# Mutations in a nanobody designed against Bacillus RNA polymerase subunit sigma

Target, RNA polymerase subunit sigma from Bacillus (possibly a single domain): MGSATNRPDQHRKYEADYKLNDSEGVRSLLRDYHKLCHSRINGDYAASDILLDLEDAIDAAMLTALQKRALTLIYIEDLTQREAADEMGIERSVVSKHVTAAVNKIAEIYAYWADRGEGYCVN

Starting nanobody, numbered sequentially along the chain: QLQLVESGGGLVQAGGSLRLSCTASGSPEAMGWFRQGPGKEREFVAVILWVSGKTYYVDSVKGRFTISRDNAKNTLYLQMNSLKSEDTAVYYCAAVEDLFKFLGYWGKGTRVTVSS

This is the structural model for those sequences.
Amino acid sequence: MGSATNRPDQHRKYEADYKLNDSEGVRSLLRDYHKLCHSRINGDYAASDILLDLEDAIDAAMLTALQKRALTLIYIEDLTQREAADEMGIERSVVSKHVTAAVNKIAEIYAYWADRGEGYCVN
Amino acid sequence: QLQLVESGGGLVQAGGSLRLSCTASGSPEAMGWFRQGPGKEREFVAVILWVSGKTYYVDSVKGRFTISRDNAKNTLYLQMNSLKSEDTAVYYCAAVEDLFKFLGYWGKGTRVTVSS
């Protein structure tokens, strides 16, 4: 804010960055989680909308406790798979399977929303 | 259900130090501090992630404030050094059980007044 130049459509800068009906698109969003949180703090409405949608998608995905834990340790706590495995008391390959399952479930929610043209019903 | 109990606020002269404490009744995924100055909105100060120990600070306090934890006592600390009058605020302890949700628990706050 404070620039003399006004961009006509600032809220659309993230719209093309992620293909969220695809697992790799969801992974890209999760890798950018902290960057998006920082942008939200600075008043970026597009970042705020994307993060709210992600919260809704995770809720709708009905992740198991282990899937949610693995996702959190890898993408929020920024642990390596080995570190997350140590924390969870399981093998690295099992962490990877939980993350993959979580990401696929989330992508399925975004695909469901896109197929309906609006995402979800309110209330 | 998390309960948060803060202590350590008080009156201090500019350039002085205080240490705030917050004891949690459970095991949160992150804990942190917010503050609300006179006539201002509540603002983020610092957070520590519970597993990794990673810390994040608002720019205005970097190098002066240190957030830390004592897992054995389930206690969060905020060491505040080189205090300025602008740091005068009610400081709130906060905790989060789900890092993907903005669902938090708040303490009642502890007042810090920095006089020049």

All structures and binding changes are computed predictions, not laboratory measurements.

## Trial 1. p.Leu99Met/p.Lys101Arg

In the starting binder, Leu99 rests on target Thr72 and Ile76 and forms a backbone hydrogen bond to Tyr33. Binder Lys101 lies against target Glu55 and forms a salt bridge with Asp59. Carrying p.Leu99Met/p.Lys101Arg, the binder is predicted to bind worse than the starting sequence, which remains the working design. The variant cannot be placed reliably, so its contacts offer no explanation.

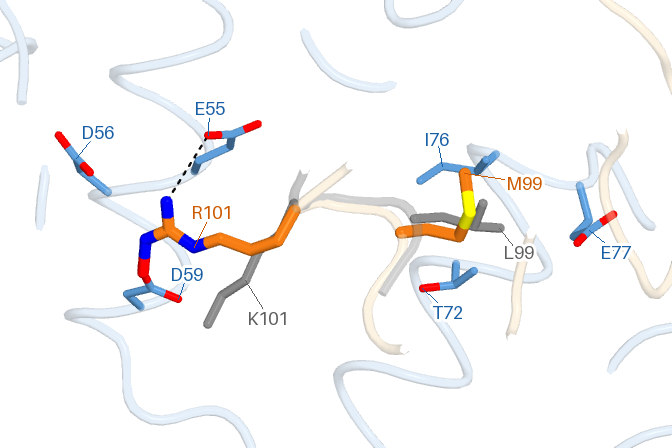
The p.Leu99Met/p.Lys101Arg sites, with old side chains gray, new ones orange and target residues, including Glu55, Asp59 and Ile76, blue. Dashes in these pictures mark polar contacts in a single prediction; a bond that most other predictions lack is treated as absent in the text.

## Trial 2. p.Leu49Ile/p.Phe100Leu

Binder Leu49 contacts target Ile76 and Glu77, while binder Phe100 occupies a largely hydrophobic pocket formed by target Leu30, Tyr33, Ile58, Lys68, Leu71, Thr72 and Ile76. With p.Leu49Ile/p.Phe100Leu, the predicted hold on the target loosens sharply. No dependable pose emerges. Leucine may be a poor substitute for an aromatic ring here, but the two mutations cannot be separated.

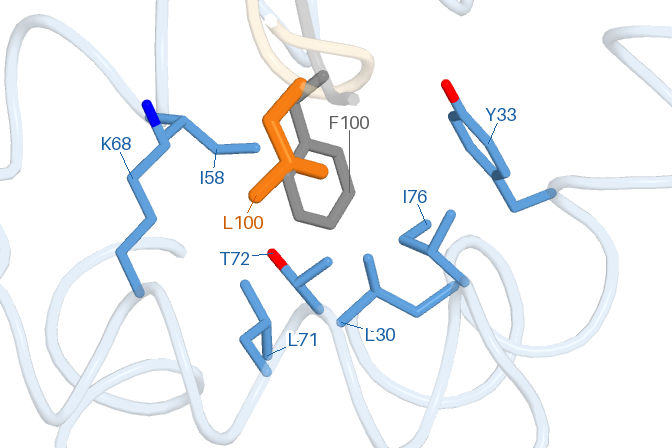
Binder p.Phe100Leu among target Leu30, Tyr33, Ile58 and Leu71.

## Trial 3. p.Leu99Ala/p.Phe100Trp

Binder Leu99, on target Thr72 and Ile76, shrinks, while the neighbouring Phe100 in the pocket grows. The p.Leu99Ala/p.Phe100Trp variant is predicted to engage the target more strongly and becomes the working design.

Ala99 touches only target Ile76. Trp100 keeps most of the pocket contacts, reaches target Tyr75 and hydrogen-bonds to Thr72. The indole's larger surface and NH donor may suit a greasy pocket with a polar edge, although alanine could also contribute.

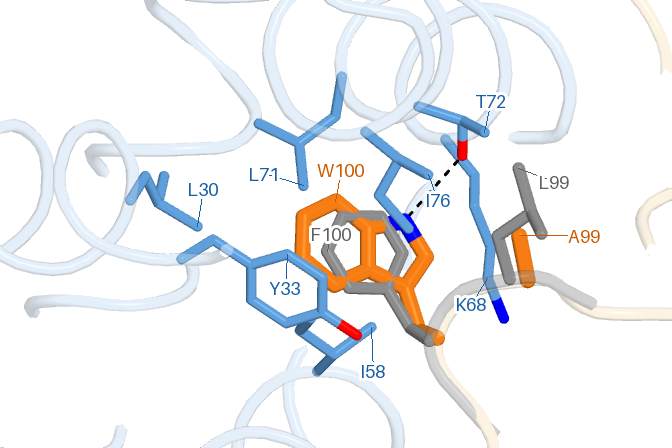
Binder p.Leu99Ala/p.Phe100Trp with target Tyr33, Ile58, Thr72 and Ile76.

## Trial 4. p.Glu29Asn/p.Ser52Lys

Binder Glu29 only grazes target Thr72 and Glu77, whereas binder Ser52 sits against Glu77 and hydrogen-bonds to it through both backbone and side chain. Carrying p.Glu29Asn/p.Ser52Lys, the binder is expected to bind far worse than the working design.

Asn29 remains peripheral. Lys52 keeps the backbone bond, contacts target Leu79 and pairs with Glu83, while binder Val51 shifts from target Leu73 to Leu79. The new salt bridge may not repay the loss of the serine hydroxyl's bond.

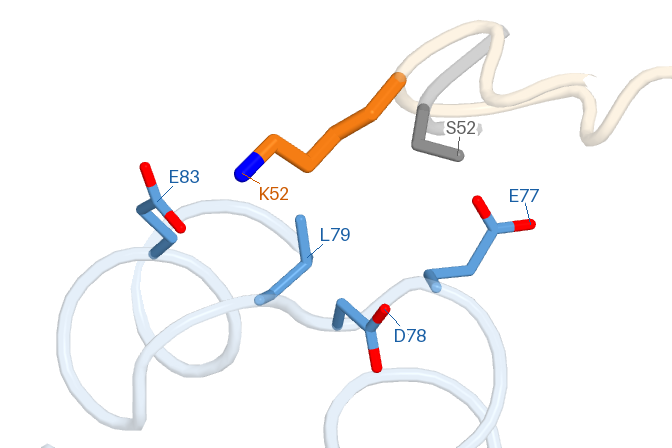
Binder p.Ser52Lys beside target Glu77, Asp78, Leu79 and Glu83.

## Trial 5. p.Glu29Asp

Binder Glu29, at the fringe of target Thr72 and Glu77, is shortened by one methylene and keeps its charge. With p.Glu29Asp, the modelled hold on the target loosens, so glutamate stays. Asp29 brushes only target Glu77, a difference too small to explain the result.

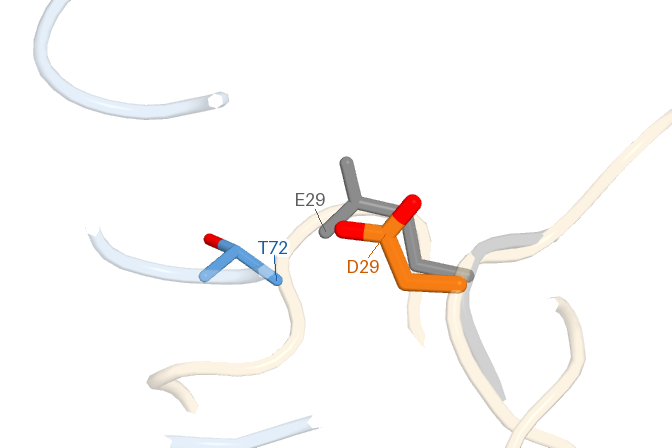
Binder p.Glu29Asp near target Thr72.

## Trial 6. p.Trp50Val/p.Leu103Phe

Binder Trp50 makes only glancing contact with target Glu77, and binder Leu103 has no consistent partner on the target. The p.Trp50Val/p.Leu103Phe variant is computed to engage the target more strongly than the working design, and both mutations are carried forward.

Val50 and Phe103 are as marginal to the interface as their predecessors, and binder Phe102 loses contact with target Arg40. The contacts do not account for the gain; an indirect effect on loop shape is possible.

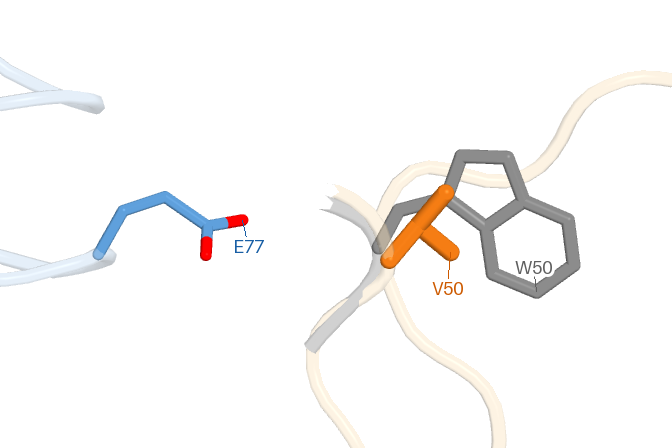
Binder p.Trp50Val near target Glu77.

## Trial 7. p.Ala99Leu/p.Trp100Phe

Binder Ala99, on target Ile76, and binder Trp100, in the pocket and bonded to target Thr72, return to their starting identities. Carrying p.Ala99Leu/p.Trp100Phe, the binder is predicted to bind worse than the working design.

Leu99 regains its backbone bond to target Tyr33 and packs more widely, but Phe100 lacks the hydrogen bond to target Thr72 and the contacts with Leu54 and Tyr75. As in trial 3, the alanine and tryptophan pair appears the better fit.

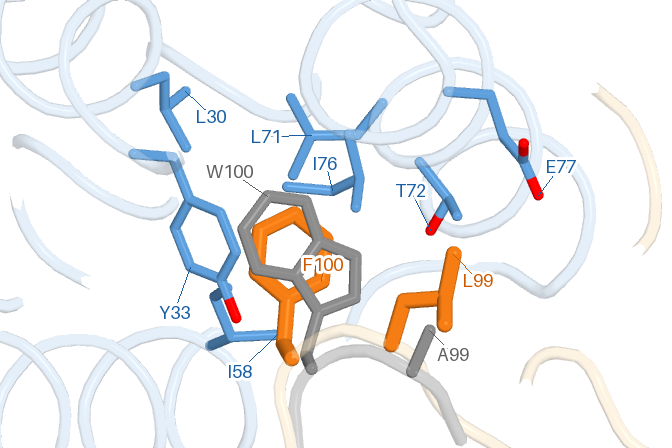
Binder p.Ala99Leu/p.Trp100Phe with target Tyr33, Thr72, Ile76 and Glu77.

## Trial 8. p.Val50Trp/p.Ala99Val

Binder Val50, which skims target Glu77, and binder Ala99, which rests on target Ile76, both grow. With p.Val50Trp/p.Ala99Val, the predicted hold on the target loosens.

Both positions keep their partners, but binder Trp100 loses target Tyr75 and binder Lys101 loses a salt bridge to target Glu55. A close approach of like charges, binder Asp98 and target Asp59, also disappears. Extra bulk at either site may displace the loop bearing Trp100.

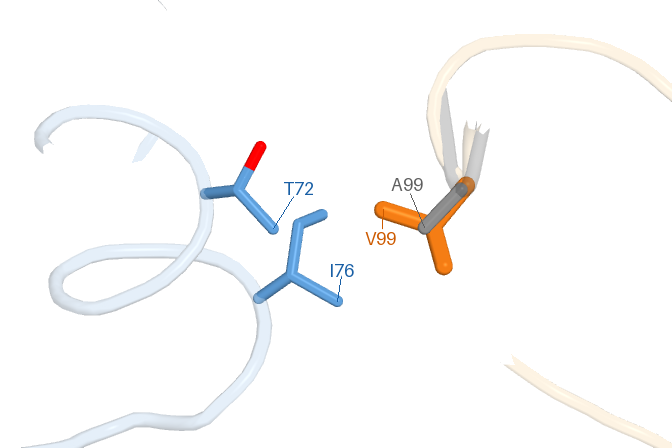
Binder p.Ala99Val beside target Thr72 and Ile76.

## Trial 9. p.Glu29Arg/p.Ser52Leu

Binder Glu29 lightly touches target Thr72 and Glu77, and binder Ser52 hydrogen-bonds to that glutamate. The p.Glu29Arg/p.Ser52Leu variant is predicted to engage the target much less strongly than the working design.

Arg29 finds no stable partner. Leu52 lies against target Glu77 and Leu79 without hydrogen bonds, and binder Val51 loses target Leu73 and Glu77. Together with trial 4, this suggests that a small hydrogen-bond donor suits position 52, although both trials also alter position 29.

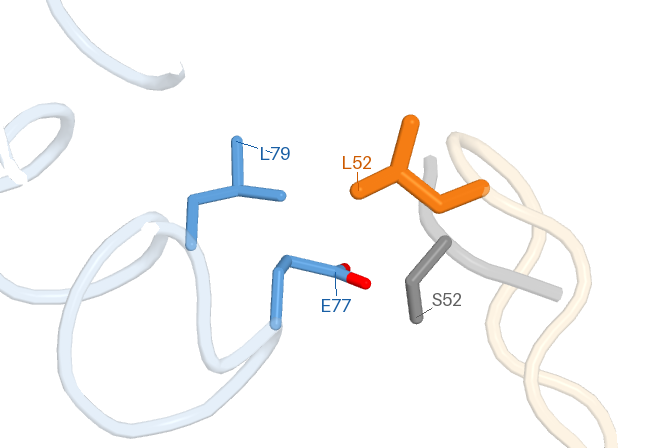
Binder p.Ser52Leu beside target Glu77 and Leu79.

## Trial 10. p.Trp100Tyr/p.Lys101Asn

Binder Trp100 fills the hydrophobic pocket, and binder Lys101 forms salt bridges with target Glu55 and Asp59. Carrying p.Trp100Tyr/p.Lys101Asn, the binder is expected to bind far worse than the working design. Its position on the target is uncertain. Asparagine is short and neutral and cannot replace those salt bridges, but this trial alone does not apportion the loss.

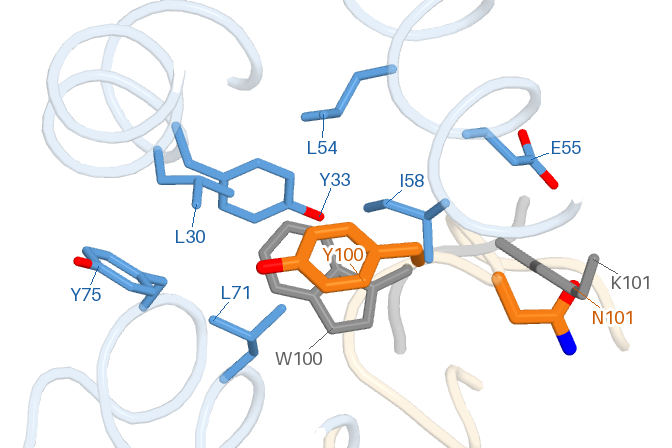
Binder p.Trp100Tyr/p.Lys101Asn with target Tyr33, Glu55, Ile58 and Tyr75.

## Trial 11. p.Trp100Arg/p.Lys101Asn

The same binder residues change, Trp100 in the pocket and Lys101 facing target Glu55 and Asp59. With p.Trp100Arg/p.Lys101Asn, the computed hold on the target loosens greatly. No trustworthy contacts can be assigned. A positive charge at position 100 apparently cannot make up for losing both the aromatic ring and the lysine.

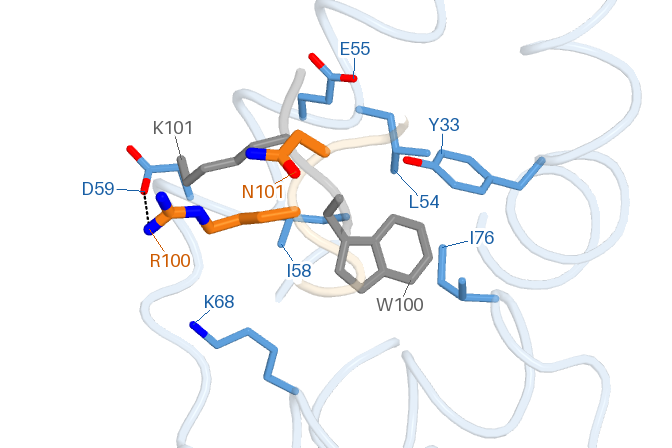
Binder p.Trp100Arg/p.Lys101Asn with target Glu55, Ile58, Asp59 and Lys68.

## Trial 12. p.Ala99Thr/p.Lys101Tyr

Binder Ala99 contacts target Ile76, and binder Lys101 pairs with target Glu55 and Asp59. The p.Ala99Thr/p.Lys101Tyr variant is predicted to engage the target far less strongly than the working design. It adopts no convincing pose despite retaining Trp100. Loss of the positive charge is a plausible cause, though the branched threonine may add to it.

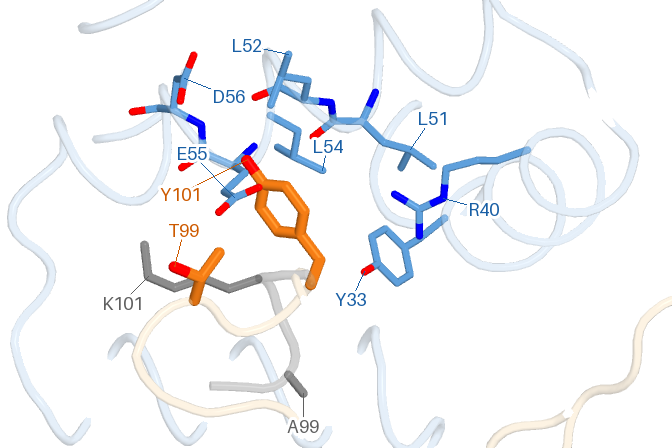
The p.Ala99Thr/p.Lys101Tyr variant laid onto the working design's pose, near target Tyr33, Arg40, Glu55 and Asp56.

## Trial 13. p.Trp100Tyr

Only binder Trp100 changes, the residue that spans the pocket from target Leu30 to Ile76 and hydrogen-bonds to Thr72. Carrying p.Trp100Tyr, the binder is predicted to bind better and becomes the working design.

Tyr100 gives up much of the hydrophobic lining, lies against target Glu55, Ile58, Lys68 and Ile76, and hydrogen-bonds to target Asp59. Binder Glu29 gains a salt bridge to target Arg69, binder Phe44 meets target Arg40, and binder Ser52 adds a bond to the backbone of target Glu77, while binder Leu49 and Val51 lose some contacts. The phenolic hydroxyl may favor a somewhat different seating. Trial 10 differs only by p.Lys101Asn, which implicates that mutation in the earlier loss.

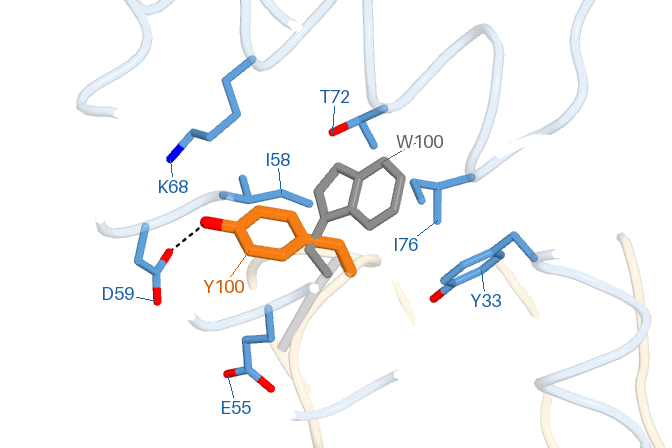
Binder p.Trp100Tyr among target Glu55, Ile58, Asp59, Lys68 and Thr72.

## Trial 14. p.Glu29Ser

Binder Glu29 now forms a salt bridge with target Arg69. With p.Glu29Ser, the predicted hold on the target is essentially unchanged, and the working design keeps glutamate. Ser29 merely grazes target Glu77. The salt bridge therefore seems to add little, as is common for ion pairs at the edge of an interface.

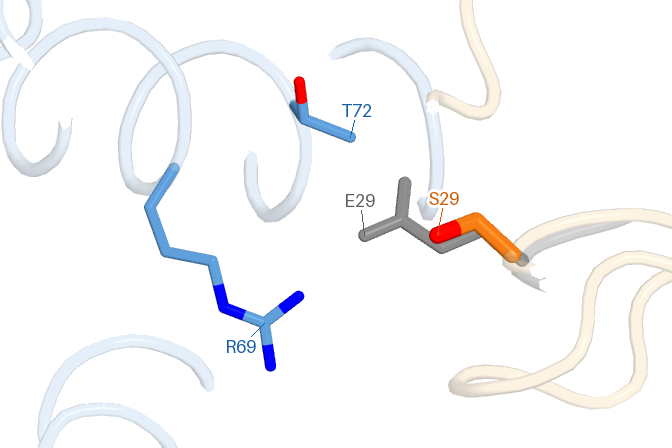
Binder p.Glu29Ser near target Arg69 and Thr72.

## Trial 15. p.Tyr100Phe/p.Lys101Arg

Binder Tyr100 and Lys101 both engage target Asp59, by a hydrogen bond and a salt bridge respectively. The p.Tyr100Phe/p.Lys101Arg variant is computed to engage the target far less strongly than the working design.

Phe100 returns to the hydrophobic pocket, and Arg101 pairs with target Glu55 and Asp59. Binder Glu29, Phe44 and Lys54 lose target Arg69, Arg40 and His34, respectively. Since the charge is preserved, the missing hydroxyl, the bulkier arginine or both may be responsible.

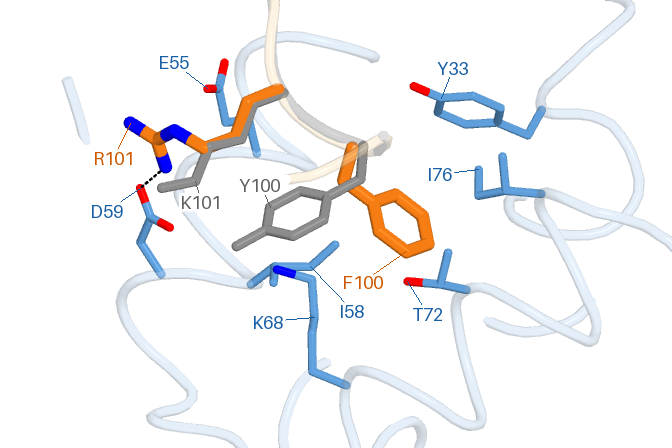
Binder p.Tyr100Phe/p.Lys101Arg with target Tyr33, Glu55, Ile58 and Asp59.

## Trial 16. p.Leu49Lys/p.Tyr100Asn

Binder Leu49 rests on target Glu77, and binder Tyr100 combines ring packing with its bond to target Asp59. Carrying p.Leu49Lys/p.Tyr100Asn, the binder is predicted to bind far worse than the working design. The pose is too uncertain to interpret. Asparagine probably lacks the reach and surface of tyrosine, although the new lysine may also interfere.

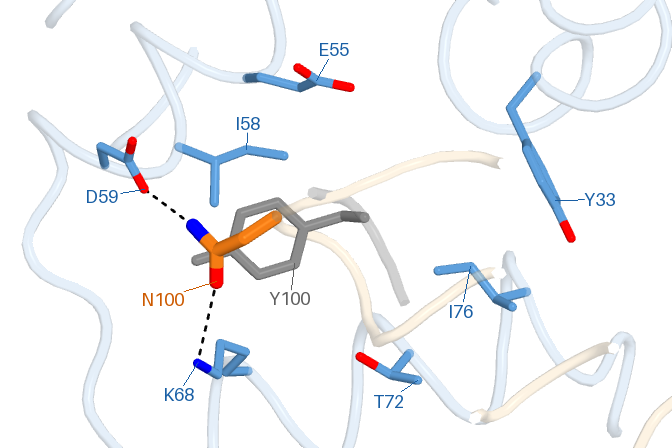
Binder p.Tyr100Asn among target Glu55, Ile58, Asp59 and Ile76.

## The resulting design and what the target favors

The best design is that of trial 13. It carries p.Trp50Val/p.Leu99Ala/p.Phe100Tyr/p.Leu103Phe relative to the start and is predicted to bind far better, with a confidently modelled interface.

Final sequence: QLQLVESGGGLVQAGGSLRLSCTASGSPEAMGWFRQGPGKEREFVAVILVVSGKTYYVDSVKGRFTISRDNAKNTLYLQMNSLKSEDTAVYYCAAVEDAYKFFGYWGKGTRVTVSS

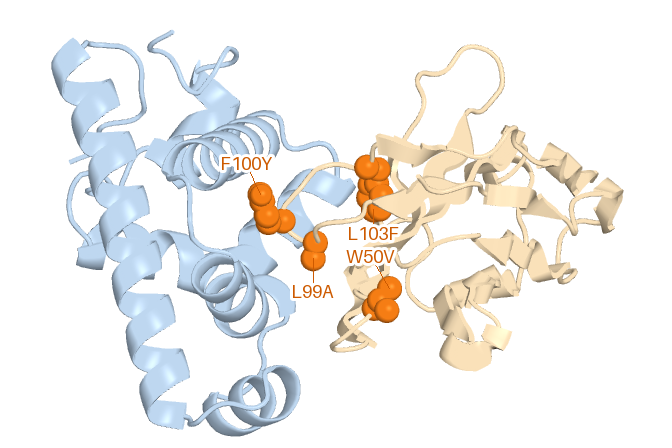
The final complex, with the target pale blue, the binder pale orange and side chains that differ from the start as orange spheres.

The predictions favor an aromatic residue with a hydrogen-bond donor at binder position 100, preferably tyrosine reaching target Asp59, followed by Lys101 facing target Glu55 and Asp59. They also appear to favor the small, polar Ser52 against target Glu77. Alanine at 99, valine at 50 and phenylalanine at 103 belong to favorable pairs of mutations, though none is tested alone.

Unmutated binder residues complete the modelled interface: Asp98 pairs with target Lys68, Lys54 with target Asp78, Tyr56 bonds to target His34, and Phe44 covers target Arg40 and Ile41. The binder's own Asp59 bonds to target Asn42.

Binder position 29 accepts serine in the final background, although aspartate fares worse in an earlier one. The predictions argue against non-aromatic residues at 100, bulky ones at 52, and replacing Lys101, even with arginine, with the caution that most of this evidence comes from paired mutations.